Substitutions in an antibody Fv modelled against an RRM domain-containing protein

The antibody covers a largely helical surface of its target, an RRM domain-containing protein from Pseudomonadota. The heavy chain lies along one helix and reaches the amino terminus, while the light chain meets the neighbouring loops, a strand and a second helix. All structures and binding effects described here are computed, and none has been measured.

Target sequence: MLNRLAKLNSEDEIKQLIHQTLSTFGGVESIHIFQPTSDNPQRIALATMSNMEQASQVSNSLGLRAFGHKSLIIPLLRPDI

Starting Fv: VH: QVQLVQSGAEVKKPGSSVKVSCKASGGSFSDDVISWVRQAPGQGLEWMGWILSYLDLTNYAQKFQGRVIITADESSNTAYMELNSLKSEDTAVYYCAKQLKEKDSSGNWYYNRAFDIWGQGTMVTVSS VL: DIVLTQTPLSLPVSLGDQASISCRSSQSLLDSDGNNYLHWYLQKPGQSPKLLIYKASNRFSGVPDRFSGSGSGTDFTLKISRVEAEDLGVYFCSQGGYGPPFTFGAGTKLELK

In silico complex, binder last:
Amino acid sequence: MLNRLAKLNSEDEIKQLIHQTLSTFGGVESIHIFQPTSDNPQRIALATMSNMEQASQVSNSLGLRAFGHKSLIIPLLRPDI
Amino acid sequence: QVQLVQSGAEVKKPGSSVKVSCKASGGSFSDDVISWVRQAPGQGLEWMGWILSYLDLTNYAQKFQGRVIITADESSNTAYMELNSLKSEDTAVYYCAKQLKEKDSSGNWYYNRAFDIWGQGTMVTVSS
Amino acid sequence: DIVLTQTPLSLPVSLGDQASISCRSSQSLLDSDGNNYLHWYLQKPGQSPKLLIYKASNRFSGVPDRFSGSGSGTDFTLKISRVEAEDLGVYFCSQGGYGPPFTFGAGTKLELK
């Protein structure tokens, strides 16, 4: 997933790939993209699943870091890389 | 439109392996989810696992974990299911099936986890 | 795993009858998006399953309007308003409410009296 995300230029395309991929595990409630800042240079997407069990399966299957009960942190490349 | 065409029937001995192919024709399945489902004679349907072809991402039912390998070859539009250490209870028709993709209320594509296109099935018989 | 219980297991009918098939889930299939991830298939003799109804109530493309699905949460029903000869076979419900693993009901055989 991360390699394909790195090839995408727009936030709409990034959200679409994440949403479509995660929907194989269960319902996707939201995806928010957080831009890098001077204090936090990593761009991320925060994906929220509809339930905890499927968020856990996504975390284990994709090696993604959990955030809260239903959310996953997806590292993104900077837009100019 | 898209059709899934599976490889032919197989007769296997216990302890051996089988590899069933599933080829998409009339289109591409490069962004599809392909599941494998089996049906023992006179029995119901049993989901074995899926592959998301564009990521080579797989998920297996716990019962088959360690015995099943699902792969895809994007260049040939073909998915494969290999089942190892065969037992007589593995005698079944094996189907490949594609998940239905649709738009949600926000216009986002998602897989609704229904199987809209099925292969014709592959009979695998395991006997000594 | 989510268990789906179909009733009846055998449903003898005459052509033109109404038919009703029940599927009960061990857990709710209603997602936070308001959809019930319960699907219905028909398997005719010697054929692979074919999708009839997805997400409880949506008819798949090409499925006649005599087929209808209803229900929410744990209780679901497939109805056929007037059974035709081409409707005979085994009906399965399936669930994808929690994602994998996907599970199926044991089937209901719709057959002539």

Numbering runs sequentially along each chain. Antibody residues are marked heavy or light, and all others belong to the target. Each mutant is built from, and compared with, the working design, meaning the best one so far.

(1) Light Gly97Tyr puts an aromatic ring in CDR-L3, where glycine has no stable contact with the target. The result is a predicted gain, and the mutant becomes the working design. The tyrosine backbone hydrogen-bonds to Gln54, light Tyr98 packs against Glu53, heavy Tyr110 meets Ser23, and heavy Trp50 bonds to the Thr24 backbone. Replacing a flexible glycine may help settle the loop against the target.

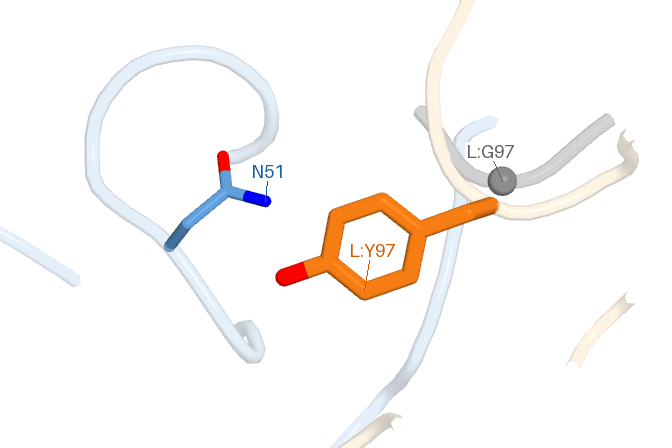
Light Gly97Tyr near target Asn51, with the old side chain in gray, the new one in orange and target residues in blue. These views use one predicted model apiece and draw its polar contacts as dashes; the text goes by what most predictions agree on, which may be fewer bonds.

(2) Heavy Asp31Leu/Arg113Ser alters a CDR-H1 aspartate that only grazes Gln20 and a CDR-H3 arginine that bonds to the Ser23 backbone and lies against Gly26. A large predicted loss follows, and the complex can no longer be modelled with confidence. Serine is probably too short to replace arginine at the end of the target helix, although the leucine may also contribute.

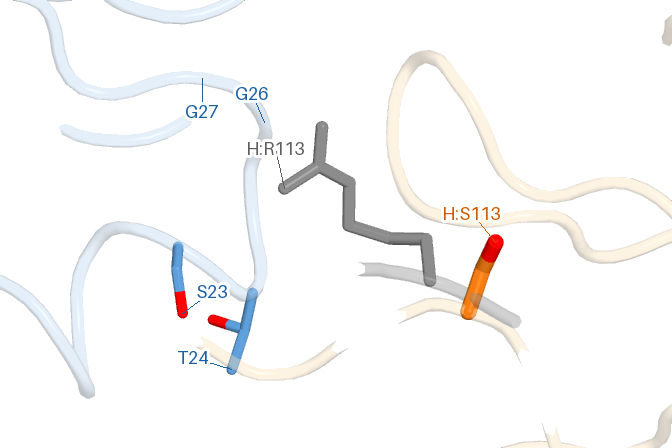
Heavy Arg113Ser with target Ser23, Thr24, Gly26 and Gly27.

(3) Heavy Tyr111Trp enlarges a CDR-H3 ring that rests on Gln20 and Thr24 and whose backbone bonds to Ser23. The mutant shows a predicted loss. Tryptophan keeps these contacts and adds a bond to the Gln20 backbone, but heavy Lys101, Tyr110 and Trp50 each give up a contact. The larger ring probably displaces its neighbours.

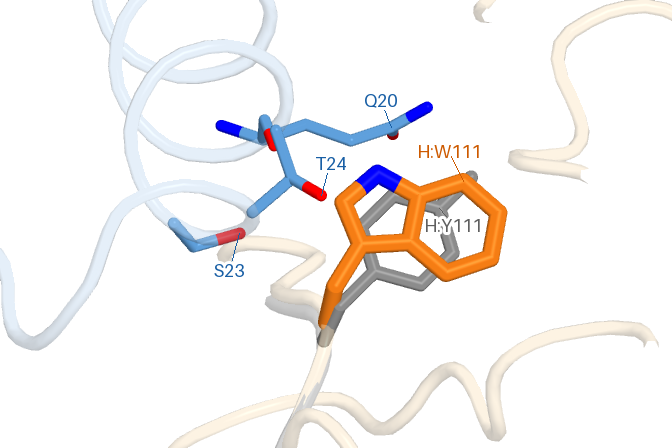
Heavy Tyr111Trp with target Gln20, Ser23 and Thr24.

(4) Heavy Leu57Phe replaces a CDR-H2 leucine that packs against Phe25, Ser61 and Leu62. This gives a predicted loss. Phenylalanine retains only Leu62, and the bond from heavy Trp50 to Thr24 disappears, though a few contacts form elsewhere. A flat, rigid ring seems to fit this mostly hydrophobic patch less well than an aliphatic chain.

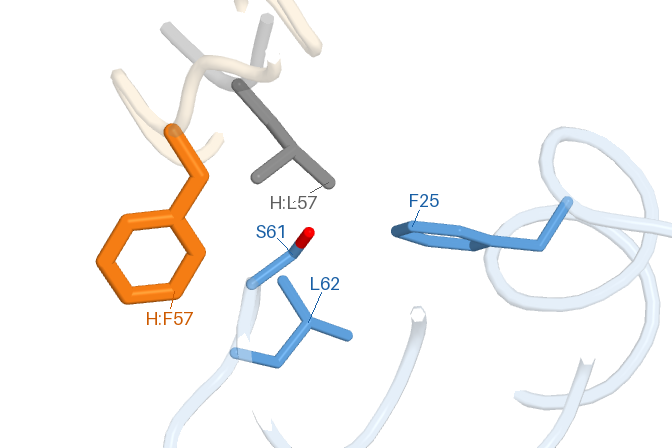
Heavy Leu57Phe with target Phe25, Ser61 and Leu62.

(5) Heavy Lys101Arg/Tyr111Phe changes two CDR-H3 residues that touch Gln20, the tyrosine also contacting Ser23 and Thr24. The pair brings a predicted gain and is carried forward. Arginine adds a hydrogen bond to Gln20, while phenylalanine preserves the tyrosine's contacts, suggesting that the hydroxyl is dispensable. Elsewhere, heavy Asn59 bonds to Ser61 and the light Pro100 backbone to Gln57, while heavy Trp50 and Leu57 each lose a contact. The benefit cannot be assigned to either substitution alone.

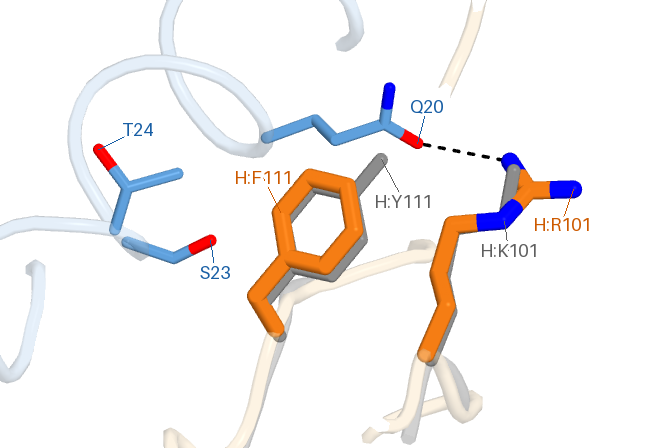
Heavy Lys101Arg/Tyr111Phe with target Gln20, Ser23 and Thr24.

(6) Heavy Tyr54Ala/Leu57Met acts on CDR-H2. The tyrosine packs against Arg4 and Leu17, bonds to Thr21 and uses its backbone to bond to Arg4, while the leucine touches Leu62. Predicted binding is essentially unchanged, and the working design stands. Alanine keeps only the backbone bond, methionine reaches both Thr21 and Leu62, and heavy Asn59 meets Phe25. Either the new packing offsets the missing ring, or the ring matters less than its contacts suggest.

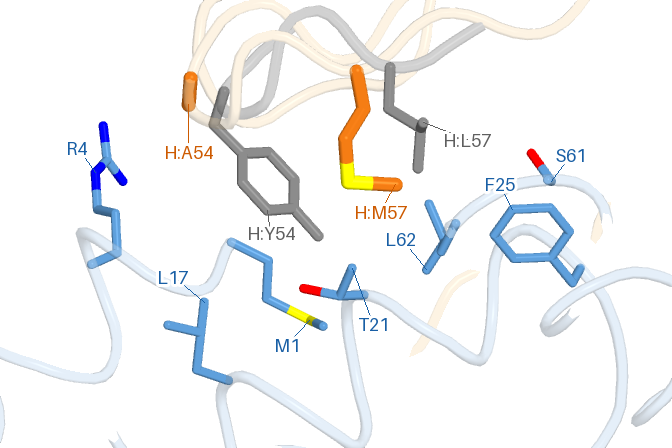
Heavy Tyr54Ala/Leu57Met with target Met1, Arg4, Leu17, Thr21, Phe25, Ser61 and Leu62.

(7) Light Tyr97Leu removes a tyrosine that, in the working design, bonds to Asn51 and, through its backbone, to Gln54. A predicted loss results. Leucine keeps the backbone bond but has no polar group for Asn51. Light Ser32 also loses Glu29, and heavy Tyr110 loses His19. The position appears to need more than hydrophobic bulk.

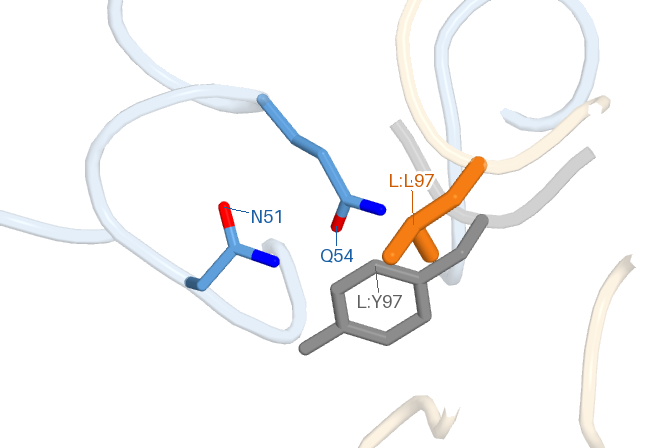
Light Tyr97Leu with target Asn51 and Gln54.

(8) Heavy Asn108Leu replaces a CDR-H3 asparagine that lies against His19 without hydrogen-bonding to it. The outcome is a predicted gain, and leucine enters the working design. It packs against both Gln16 and His19. Heavy Leu57 recovers Phe25, while heavy Tyr110 slips off His19. A nonpolar side chain probably covers this turn of the helix better than an amide with no bonding partner on the target.

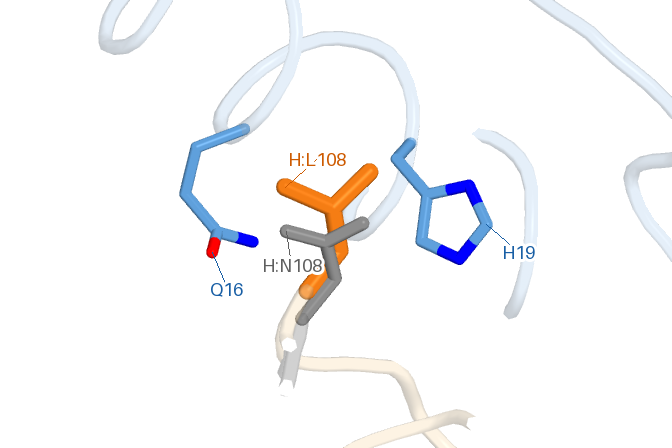
Heavy Asn108Leu with target Gln16 and His19.

(9) Light Asp31Asn/Pro100Ser changes a CDR-L1 aspartate bonded to Ser50 and a CDR-L3 proline whose backbone bonds to Gln57. Together they produce a predicted loss. Both bonds survive and a few others form, although heavy Asn59 releases Ser61. The contacts do not readily explain the result.

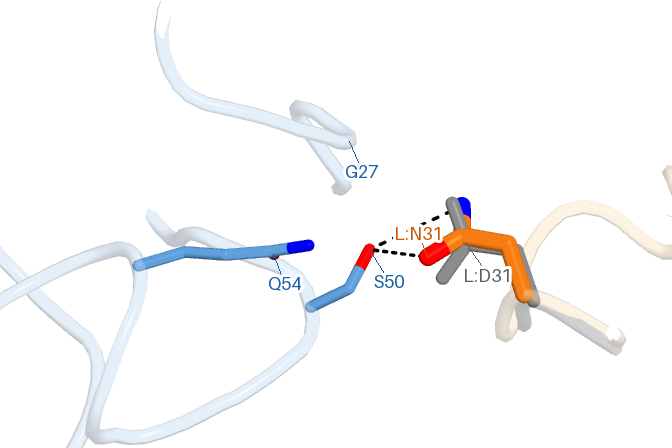
Light Asp31Asn with target Gly27, Ser50 and Gln54.

(10) Heavy Tyr54Lys is combined with light Tyr97Pro/Pro100Ile. The heavy tyrosine contacts Arg4, Leu17 and Thr21, the light tyrosine bonds to Asn51 and Gln54, and the proline bonds to Gln57. The predicted loss is large, with no reliable binding geometry. Lysine would bring a positive charge near Arg4, and proline at light 97 lacks both the hydroxyl and a backbone NH. Either could be disruptive, but the three effects are not separated.

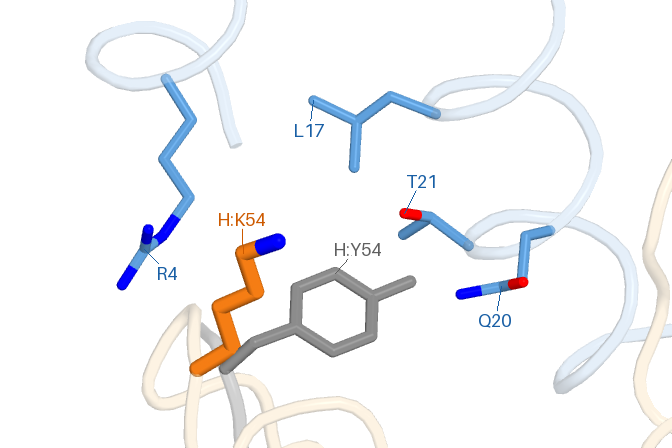
Heavy Tyr54Lys with target Arg4, Leu17, Gln20 and Thr21.

(11) Heavy Leu108Arg with light Tyr97Gly replaces the leucine on Gln16 and His19 and the tyrosine bonded to Asn51 and Gln54. The combination gives a predicted loss. Arginine keeps the leucine's contacts but also presses against the like-charged Lys15. Glycine retains the backbone bond to Gln54 and loses Asn51. Charge repulsion and the missing tyrosine are both plausible causes.

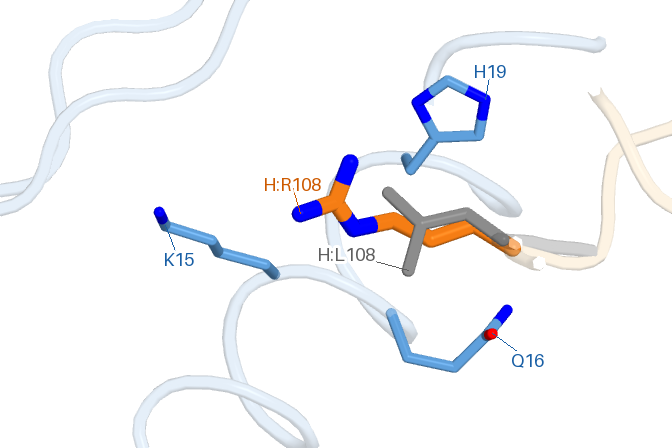
Heavy Leu108Arg with target Lys15, Gln16 and His19.

(12) Heavy Gln99Ala accompanies light Tyr98Thr/Pro100Ile. The glutamine just brushes Thr24, the tyrosine packs against and bonds to Glu53, and the proline backbone bonds to Gln57. No appreciable change is predicted, so the mutant is not adopted. Alanine makes no lasting contact, and threonine only skims Phe25 and Gln57. Isoleucine keeps the backbone bond and adds packing on Phe25, which may compensate for the loss of Glu53.

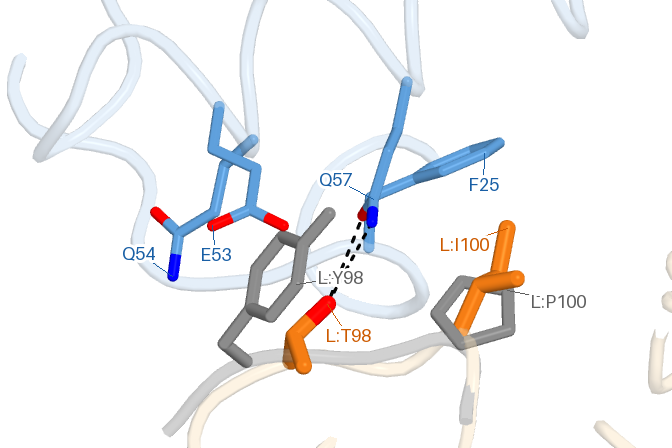
Light Tyr98Thr/Pro100Ile with target Phe25, Glu53, Gln54 and Gln57.

(13) Heavy Leu55Asp introduces a charge in CDR-H2, where leucine touches Met1. The predicted effect is neutral, and leucine stays. Aspartate still packs against Met1 and also bonds to its backbone, while the bonds from heavy Asn59 to Ser61 and light Pro100 to Gln57 lapse. This site by the target's amino terminus is probably exposed enough to accept either chemistry.

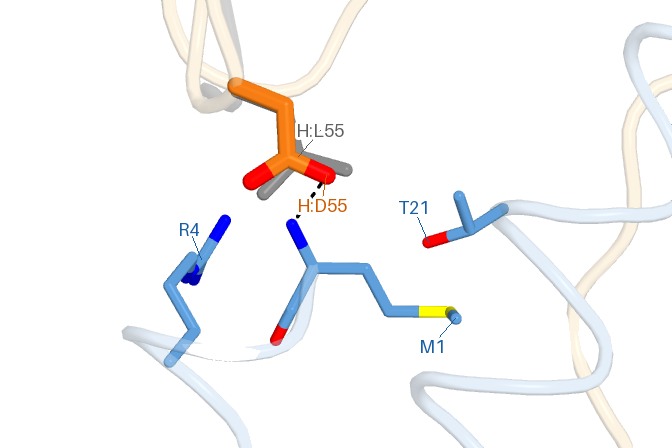
Heavy Leu55Asp with target Met1, Arg4 and Thr21.

(14) Heavy Leu52Ile with light Tyr98Thr alters a CDR-H2 leucine on Thr21 and Thr24 and the tyrosine that engages Glu53. Predicted binding stays about level, and neither substitution is kept. Isoleucine holds only Thr24, threonine touches Gln54, and heavy Tyr54 and Leu57 each lose some packing. New bonds from light Ser32 to Ser50, and between the backbones of light Gly99 and Phe25, may balance these losses.

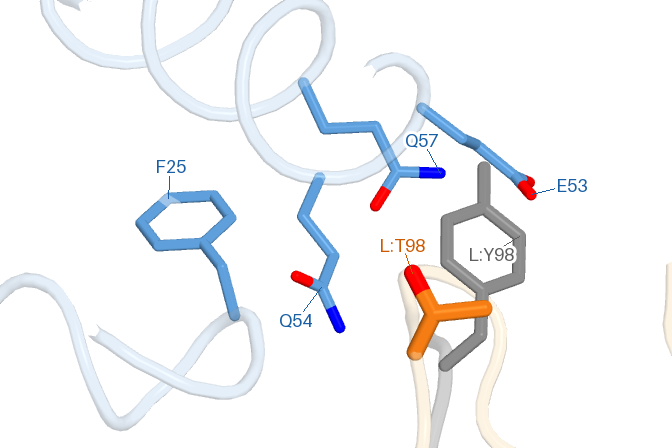
Light Tyr98Thr with target Phe25, Glu53, Gln54 and Gln57.

(15) Heavy Arg101Gln/Tyr110Phe changes the arginine bonded to Gln20 and a CDR-H3 tyrosine packed on Ser23. The mutant incurs a predicted loss. Glutamine still bonds to Gln20, phenylalanine touches both His19 and Ser23, and only the contact of heavy Leu52 with Thr24 disappears. The arginine's charge or the tyrosine's hydroxyl may matter in a way that the contacts do not reveal.

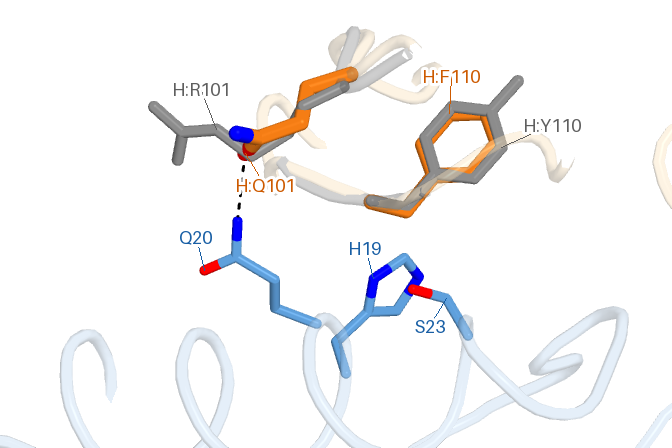
Heavy Arg101Gln/Tyr110Phe with target His19, Gln20 and Ser23.

(16) Heavy Asn59Ser/Tyr110Leu shortens the CDR-H2 asparagine bonded to Ser61 and replaces the ring on Ser23. Here the predicted loss is large. Serine no longer holds the target, and leucine packs against His19 instead of Ser23. The Ser61 bond also lapses in mutant 13 without a net penalty, which points tentatively to the tyrosine, but neither substitution is tested alone.

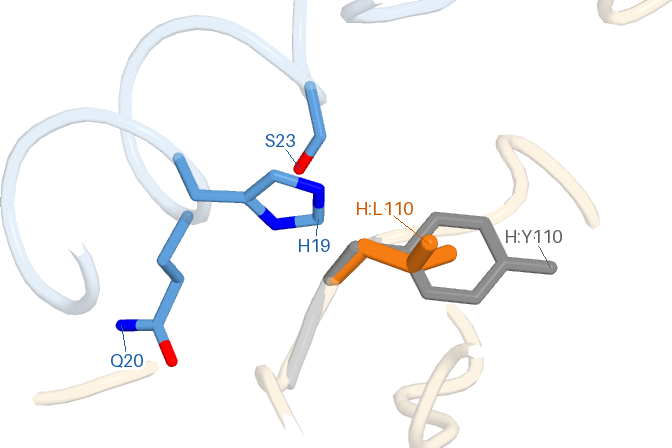
Heavy Tyr110Leu with target His19, Gln20 and Ser23.

(17) Light Asp33Asn/Tyr98Ser/Pro100Ile changes a CDR-L1 aspartate with no stable target contact, the tyrosine on Glu53 and the proline bonded to Gln57. The three yield a predicted gain and are carried forward. Asparagine bonds to the Val28 backbone, and isoleucine packs against Phe25 and Gln57 while keeping the backbone bond. Serine makes only glancing contacts. Light Gly99 pairs with the Phe25 backbone and heavy Tyr54 bonds to Gln20, while light Asp31 releases Ser50 and heavy Val33 leaves Thr24. Removing a negative charge near Glu29 and covering Phe25 may both help, but isoleucine brings no net gain in mutant 12, so the credit belongs to the combination.

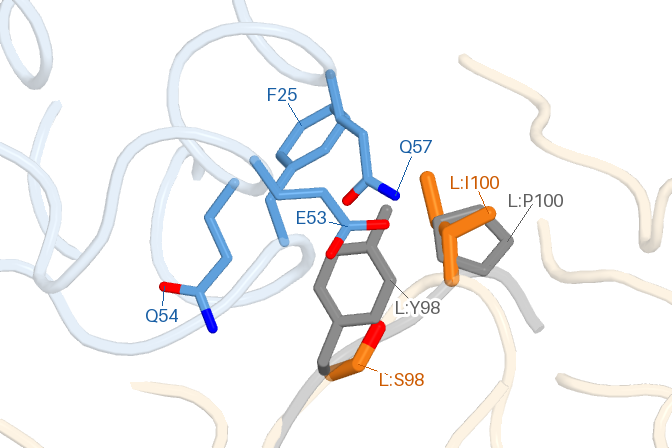
Light Tyr98Ser/Pro100Ile with target Phe25, Glu53, Gln54 and Gln57.

Mutant 17 is the best design overall, with a confidently modelled interface and a large predicted gain over the starting Fv. It carries heavy Lys101Arg/Asn108Leu/Tyr111Phe and light Asp33Asn/Gly97Tyr/Tyr98Ser/Pro100Ile.

Final Fv: VH: QVQLVQSGAEVKKPGSSVKVSCKASGGSFSDDVISWVRQAPGQGLEWMGWILSYLDLTNYAQKFQGRVIITADESSNTAYMELNSLKSEDTAVYYCAKQLREKDSSGLWYFNRAFDIWGQGTMVTVSS VL: DIVLTQTPLSLPVSLGDQASISCRSSQSLLDSNGNNYLHWYLQKPGQSPKLLIYKASNRFSGVPDRFSGSGSGTDFTLKISRVEAEDLGVYFCSQGYSGIPFTFGAGTKLELK

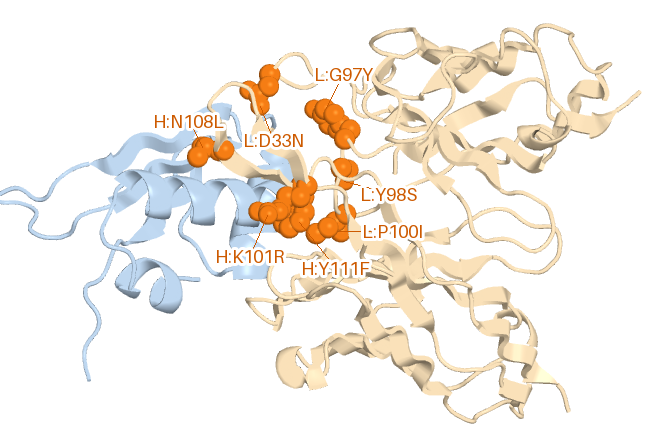
The whole final complex, with the target in pale blue, the antibody in pale orange and the side chains that differ from the start as orange spheres.

The predictions favor a binder that covers the target helix from Gln16 to Phe25 with closely fitting nonpolar side chains and surrounds them with hydrogen bonds. In the heavy chain, this means leucine at 108 over Gln16 and His19, a single aromatic ring at 111 over Gln20 and Thr24, and an aliphatic residue at 57 beside Phe25 and Leu62. Heavy Trp50 rests on Thr24 and Phe25 and is never varied. Heavy Arg101, Arg113, Tyr110 and Asn59 are best retained, although the evidence for each comes from paired substitutions. In the light chain, tyrosine at 97, within reach of Asn51, has the clearest support. Asparagine at 33, serine at 98 and isoleucine at 100 are favored as a set.

Heavy 55 and light 98 appear tolerant, and heavy 52 and 54 accept isoleucine and alanine, respectively, in the combinations examined. The predictions argue against tryptophan at heavy 111, phenylalanine at heavy 57, and leucine or glycine at light 97. Less directly, they argue against proline at light 97 and against positive charge next to target Lys15 or Arg4.